Biochemist: The target is a bacterial helix-turn-helix transcriptional regulator.

Its sequence is: MPSPDPVLSKFGIHVRNLRETQDLTQEQLAERAKLDITYISGIERGLRNPSLLSLLRLAKALGVSLKQLTEGVEL

The starting minibinder is: MRSKEELIKRARRRVRAFANTAKLSPNPELMRLAIENMRSFIREMIEAGLLEDFLRAIEEQKRKHKDPFVRKQLNELEKAAYEVLREYRASQ

The two are predicted to dock like this:
């Protein structure tokens, strides 16, 4: 089995940092984003490749632009 | 159960995450938003008598991070803490 994609891992770390900076639990972020809590957990661990719609929901829930959410993440 | 100890844990987690965000995404506008979102929590810490613990969390991160942008953002967060203290005292 291949290792988690480095891009997804870096993105997941960034999502976690943004969430924790706002003192949100994964459950609270999931509720705000209208996403499943296990999906949030998987994203933060770099185990899921979020859809475009999920990215937009995350950005809105975290109060950031999509650019800010994906900043520093490159192929 | 324990509100001060939990507040201190939350402060350390939030300040660490703030510093890590600044490192991964050195975006001044994002960091200003993050500081603004922190102000109500800083007031909560002050009301609990825990400003010193919040400042200690900042100092811990300044010791970990040598990046000038990250250190600048930590200094801005510290300034915000003193601004909130001043506002709190004015409201007494």
């Amino acid at each position: 089995m291949p290792s988690p994609d480095p891009v997804l891992s870096k993105f997941g770390i960034h999502v976690r940092n943004l969430r924790e900076t706002q003192d949100l639990t994964q459950e609270q972020l999931a509720e705000r984003a209208k996403l499943d809590i296990t999906y949030i957990s998987g994203i933060e661990r770099g185990l899921r490749n979020p859809s475009l719609l999920s990215l937009l929901r995350l950005a809105k829930a975290l109060g950031v632009s999509l650019k800010q959410l994906t900043e520093g993440v490159e192929l | 159960m324990r509100s001060k100890e939990e507040l201190i844990k939350r402060a350390r987690r939030r300040v660490r995450a703030f510093a890590n965000t600044a490192k991964l995404s050195p975006n001044p506008e994002l960091m200003r938003l993050a500081i603004e979102n922190m102000r109500s929590f800083i007031r909560e810490m002050i009301e609990a008598g825990l400003l010193e613990d919040f400042l200690r969390a900042i100092e811990e991160q300044k010791r970990k991070h040598k990046d000038p942008f990250v250190r600048k953002q930590l200094n801005e967060l510290e300034k915000a803490a003193y601004e909130v203290l001043r506002e709190y005292r004015a409201s007494q």

Structural biologist: All structures and binding outcomes here are computed predictions, with none measured in an assay.

Biochemist: What does R13N/A17T do to the binder?

Structural biologist: It brings a large predicted loss, with no reliable placement on the target. Asn13 gives up arginine's salt bridge to target Asp23, while branched Thr17 may fit poorly where alanine lies against target Asn17, Glu20 and Thr21. Either could be responsible.

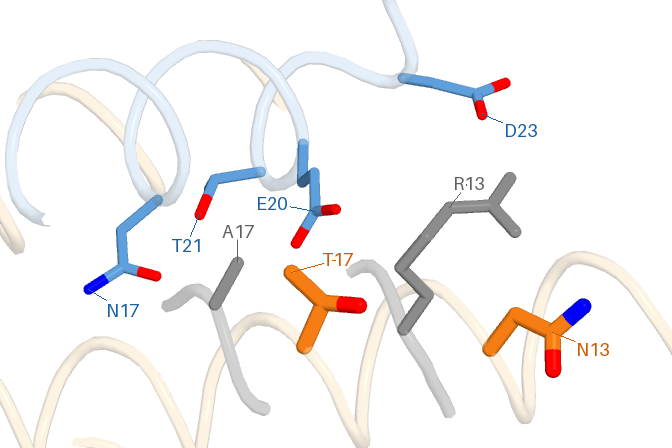
R13N/A17T is shown near target Asn17, Glu20, Thr21 and Asp23, with old side chains gray, new ones orange and target residues blue. Throughout, dashed lines are the polar contacts of just the one model drawn; the description keeps to bonds found in a majority of the models.

Biochemist: And A17G/T21Y/E29S/L30M, again from the start?

Structural biologist: Computed binding goes down sharply, and docking is uncertain. Glycine removes Ala17's packing methyl group, and methionine may disturb Leu30's fit against target Leu18 and Gln68. The binder's original Thr21 and Glu29 only graze the surface.

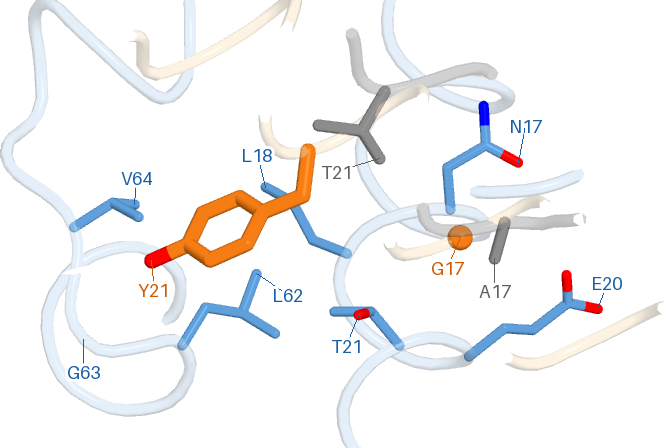
A17G and T21Y appear with target Asn17, Leu18, Glu20, Thr21 and Val64.

Biochemist: What about R10K/R14K?

Structural biologist: It is predicted to be strongly deleterious, leaving no convincing complex. Binder Arg10 forms a salt bridge with target Asp23, and Arg14 hydrogen-bonds to target Thr21's backbone. Lysine keeps the charge, so arginine's reach or geometry probably matters somewhere in this pair.

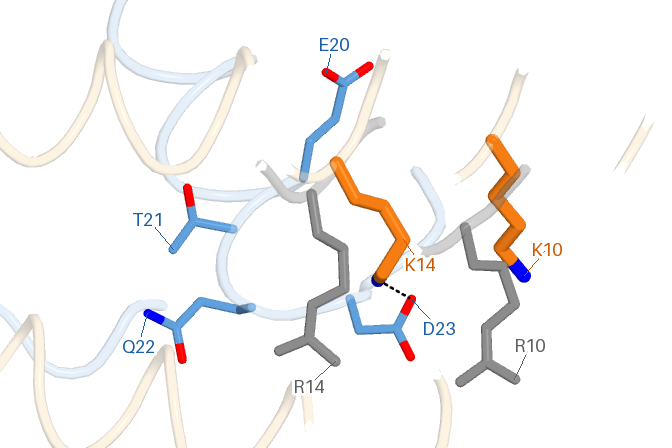
R10K/R14K is drawn beside target Glu20 through Asp23.

Biochemist: How does L24V/A34L fare?

Structural biologist: It gives a large predicted gain and becomes the running best. On the binder's second helix, Ala34 scarcely reaches target Thr21, whereas leucine nestles against target Leu18, Thr21 and Gln22. Val24 loses leucine's packing on target Ile13. Added nonpolar burial at 34 is the likelier explanation, though neither substitution is isolated.

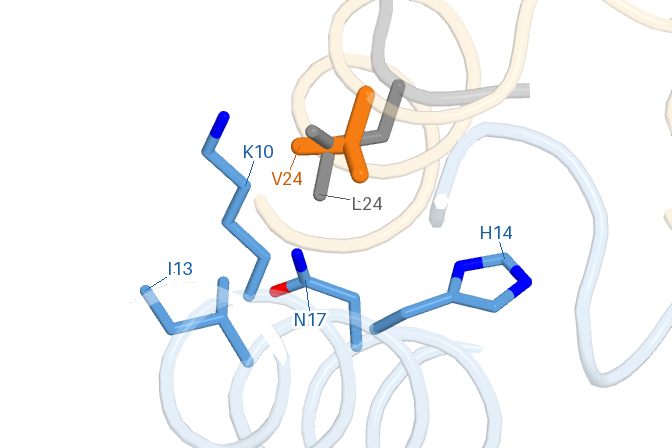
L24V is shown with target Lys10, Ile13, His14 and Asn17.

Biochemist: What happens on adding A17Y/S25A?

Structural biologist: Computed binding goes up, and both carry forward. Tyr17 keeps alanine's contacts and adds a hydrogen bond to target Arg16. In the binder's loop, Ala25 rests against target Glu71, which serine only brushes. Binder Arg13 also gains a salt bridge to target Glu20, so several things may contribute.

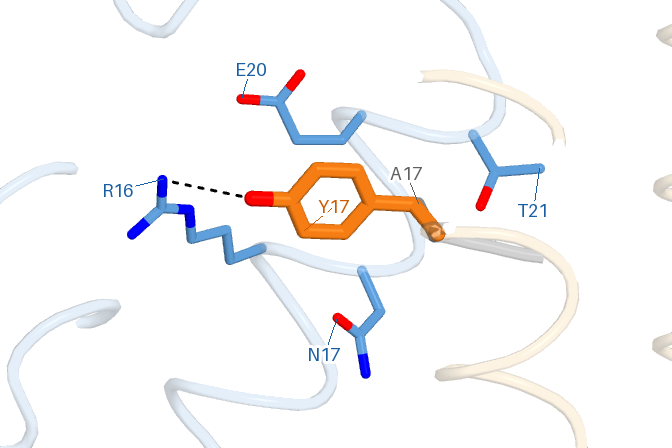
A17Y appears beside target Arg16, Asn17, Glu20 and Thr21.

Biochemist: And Y17G/L33Q/L34A/E83R?

Structural biologist: This variant is predicted to diminish binding. Gly17 retains only the backbone hydrogen bond to target Thr21, and Ala34 surrenders leucine's packing. Gln33's new hydrogen bond to target Gly63's backbone apparently cannot compensate. Binder position 83 has no lasting contact either way.

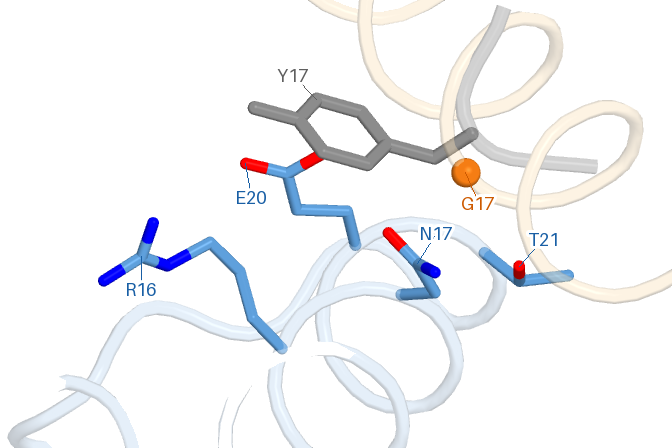
Y17G is drawn with target Arg16, Asn17, Glu20 and Thr21.

Biochemist: What of Y17F/V24L/P28E/Y82R?

Structural biologist: The predicted loss is large, with no dependable binding mode. Phe17 lacks the hydroxyl that presumably bonds to target Arg16, and Val24 has little contact to lose. Binder Pro28 and Tyr82 make no sustained target contact, so any effect there may come through the fold.

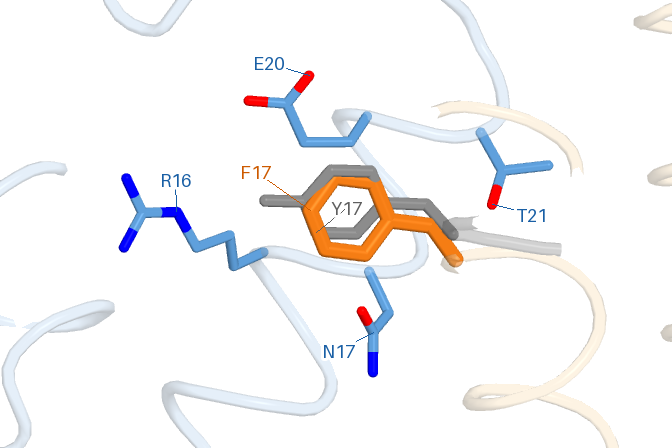
Y17F is shown near target Arg16, Asn17, Glu20 and Thr21.

Biochemist: How does K4P/L33K compare?

Structural biologist: It is predicted to be neutral and is not kept. Lys33 packs against and hydrogen-bonds to target Gln68, which leucine only skims, while binder position 4 stays out of the interface. An exposed hydrogen bond may gain little over bonding to water.

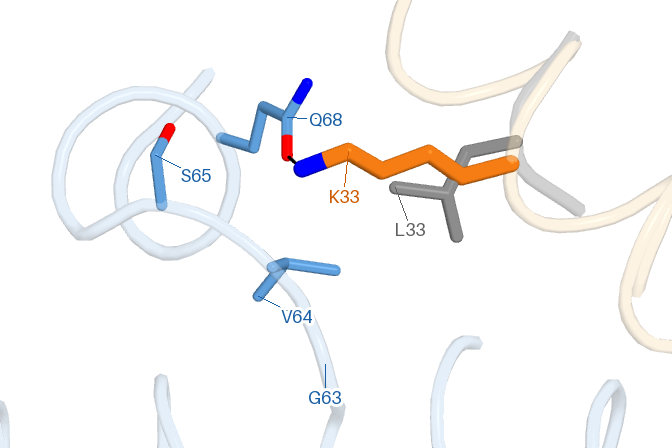
L33K appears with target Gly63, Val64, Ser65 and Gln68.

Biochemist: What about R10K/R13M/N20R/N27D?

Structural biologist: Computed binding falls steeply, and no clear complex emerges. Met13 cannot keep the salt bridge to target Glu20, and Lys10 alters the partner of target Asp23. Binder Asn20 is peripheral, but Asn27 hydrogen-bonds to target Glu71, which would probably repel aspartate.

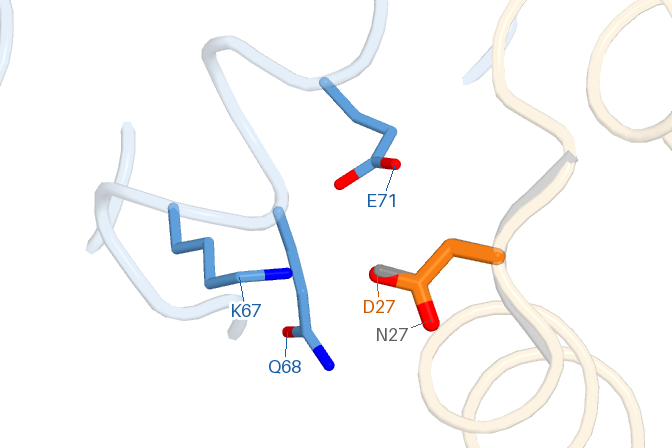
N27D is overlaid on the earlier pose, near target Lys67, Gln68 and Glu71.

Biochemist: And F18Y/T21L, in the first helix?

Structural biologist: The pair is predicted to be strongly deleterious. Tyr18 keeps phenylalanine's contacts with target Thr21, and Leu21 turns a glancing contact into packing against target His14, Asn17 and Leu18. However, binder Tyr17 loses its backbone hydrogen bond to target Thr21. Extra bulk may shift the helix, but the contacts don't fully explain the loss.

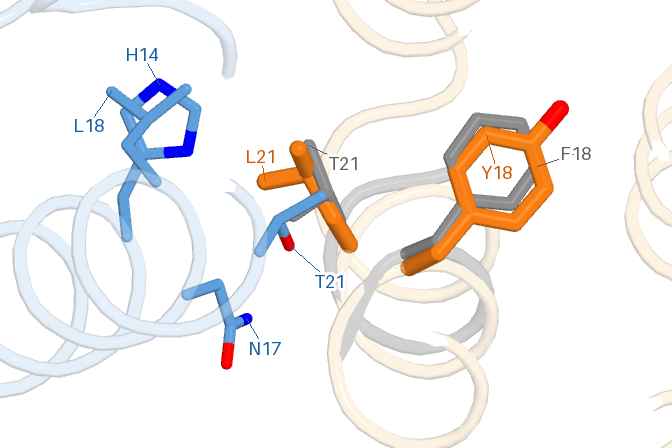
F18Y/T21L is drawn with target His14, Asn17, Leu18 and Thr21.

Biochemist: What does Y17H/L34Y give?

Structural biologist: A large predicted loss, without a credible docked arrangement. Shorter His17 may miss target Arg16, and Tyr34 may be too bulky or polar for leucine's place against target Leu18, Thr21 and Gln22.

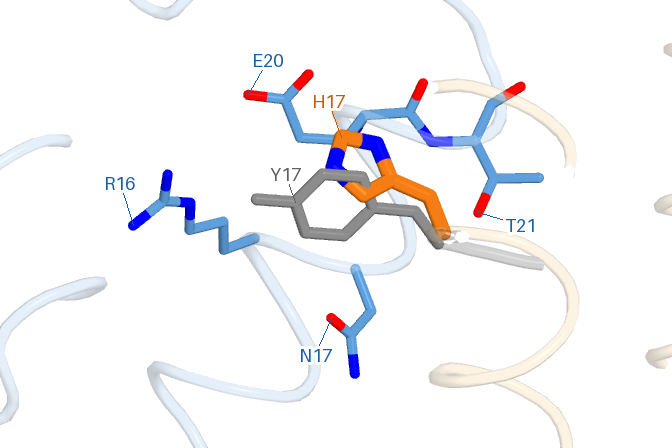
Y17H is superimposed on the earlier pose, beside target Arg16, Asn17, Glu20 and Thr21.

Biochemist: How about Y17G/V24L/L34A/M38L?

Structural biologist: It is predicted to diminish binding greatly. Leu24 gains packing against target Ile13 and His14, and binder position 38 remains marginal. Gly17 and Ala34 again strip away packing around target Thr21, which suggests that this central patch matters more than the edge.

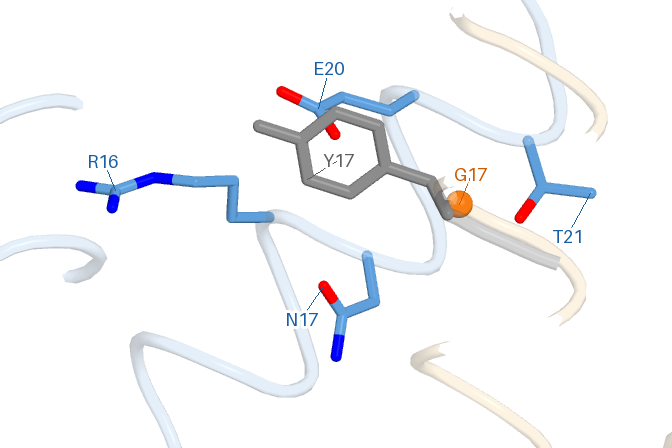
Y17G appears alongside target Arg16, Asn17, Glu20 and Thr21.

Biochemist: And R10Y/L30P?

Structural biologist: Computed binding drops far, and placement becomes unreliable. Tyr10 cannot form the salt bridge to target Asp23. Proline removes the leucine lying against target Leu18 and Gln68, and may distort the binder's second helix.

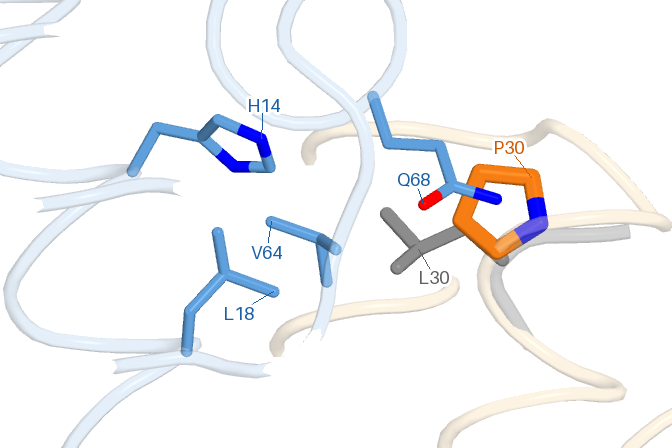
L30P is shown with target His14, Leu18, Val64 and Gln68.

Biochemist: What follows from R14D/E29Q?

Structural biologist: A heavy predicted loss, with no well-defined complex. Binder Arg14 lies against target Gln22 and Asp23, so aspartate would plausibly meet charge repulsion. Binder Glu29 hardly reaches target Gln68, making its replacement a less likely cause.

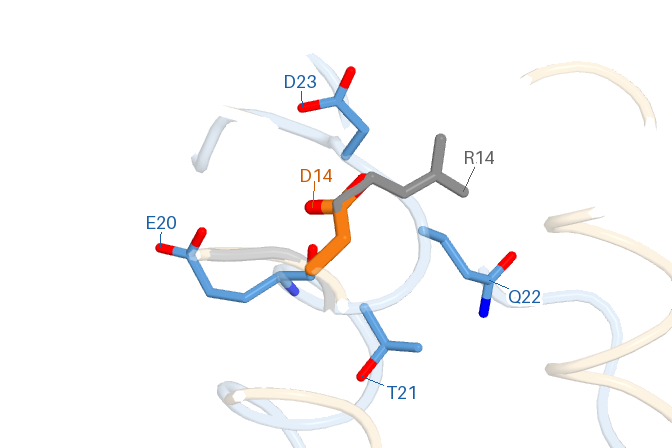
R14D is laid onto the earlier pose, beside target Glu20 through Asp23.

Biochemist: What about A25E/N27D, in the loop?

Structural biologist: It is predicted to be highly deleterious. Both original residues contact target Glu71, which probably repels the new carboxylates. The binder docks differently, with Glu25 hydrogen-bonding to target Tyr39 and the Ser51 backbone, and Asp27 pairing with target Arg48. New contacts need not mean a better interface.

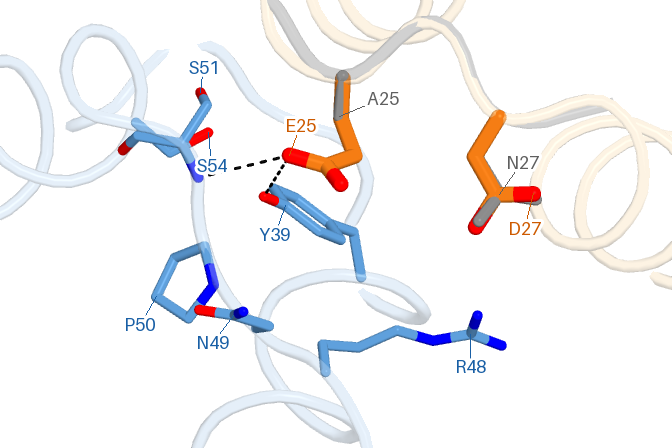
A25E/N27D appears near target Tyr39, Arg48 and Ser51, with the old binder laid onto the new pose.

Biochemist: How does F18M/L30A do?

Structural biologist: Computed binding goes down sharply, leaving the docking unresolved. Flexible methionine replaces the ring resting on target Thr21, and Ala30 is probably too short to cover target Leu18 and Gln68.

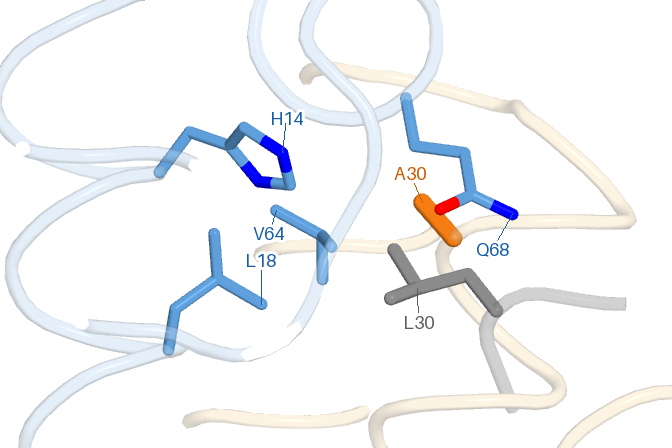
L30A is drawn with target His14, Leu18, Val64 and Gln68.

Biochemist: And V24L/A25E/L33Q/N37R?

Structural biologist: The predicted loss is large, with no trustworthy placement. Glu25 again puts an acid by target Glu71, and Arg37 may crowd target Gln22, where asparagine packs. Binder Val24 and Leu33 have only slight contacts beforehand.

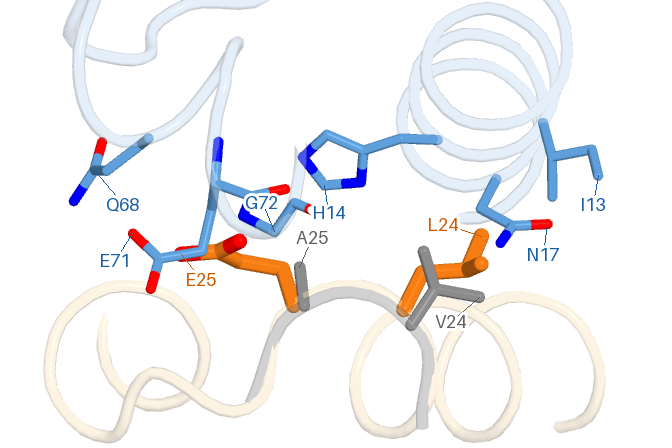
V24L and A25E are overlaid on the earlier pose, near target Ile13, His14, Gln68 and Glu71.

Biochemist: What does R14Q/Y17A/L33F/N37S do?

Structural biologist: It is predicted to boost binding and becomes the running best. Phe33 spreads over target Gln22, Gly63 and Val64, where leucine makes little contact, and binder Met38 now packs against target Thr21. Gln14 and Ala17 lose their predecessors' hydrogen bonds but still pack around target Thr21, while Ser37 loosens contact with target Gln22. The aromatic packing may outweigh those losses, though no substitution is isolated.

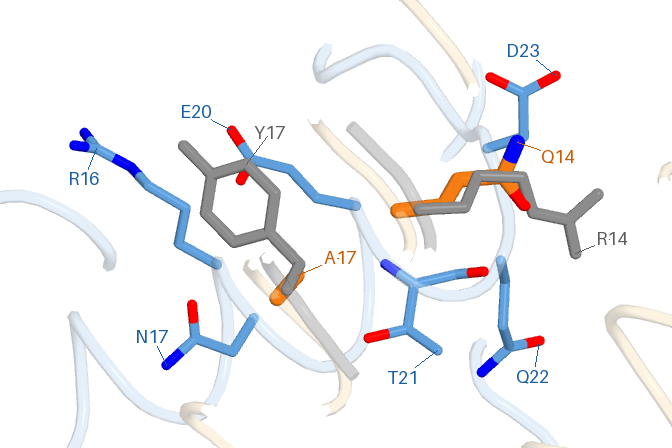
R14Q and Y17A are shown with target Arg16, Asn17 and Glu20 through Asp23.

Biochemist: Which design is best overall?

Structural biologist: That one, with a large predicted gain over the start. It carries R14Q/L24V/S25A/L33F/A34L/N37S, with position 17 back at alanine.

Its sequence is: MRSKEELIKRARRQVRAFANTAKVAPNPELMRFLIESMRSFIREMIEAGLLEDFLRAIEEQKRKHKDPFVRKQLNELEKAAYEVLREYRASQ

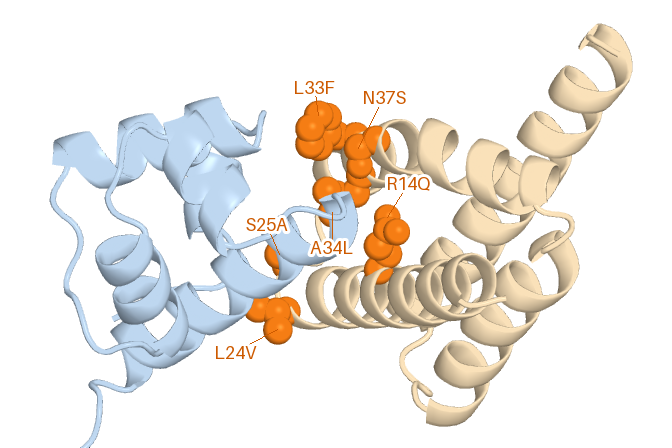
The final complex has the target in pale blue and the binder in pale orange, with side chains that differ from the start as orange spheres.

Biochemist: So what does this target want from a binder?

Structural biologist: The predictions favor nonpolar cover over target Leu18, Thr21 and Gln22, extending to Gly63 and Val64. Binder Phe18, Leu30, Phe33, Leu34 and Met38 supply it, with alanine or tyrosine at 17 against target Asn17, Glu20 and Thr21. At the acidic edges, they favor binder Arg10 and Arg13 facing target Asp23 and Glu20, arginine or glutamine at 14, and uncharged Ala25 and Asn27 beside target Glu71.

They disfavor acids at binder positions 14, 25 and 27, glycine at 17, replacing Leu30 or Leu34, and added bulk at 18 and 21 together. Every variant combines substitutions, so these individual preferences remain inferences.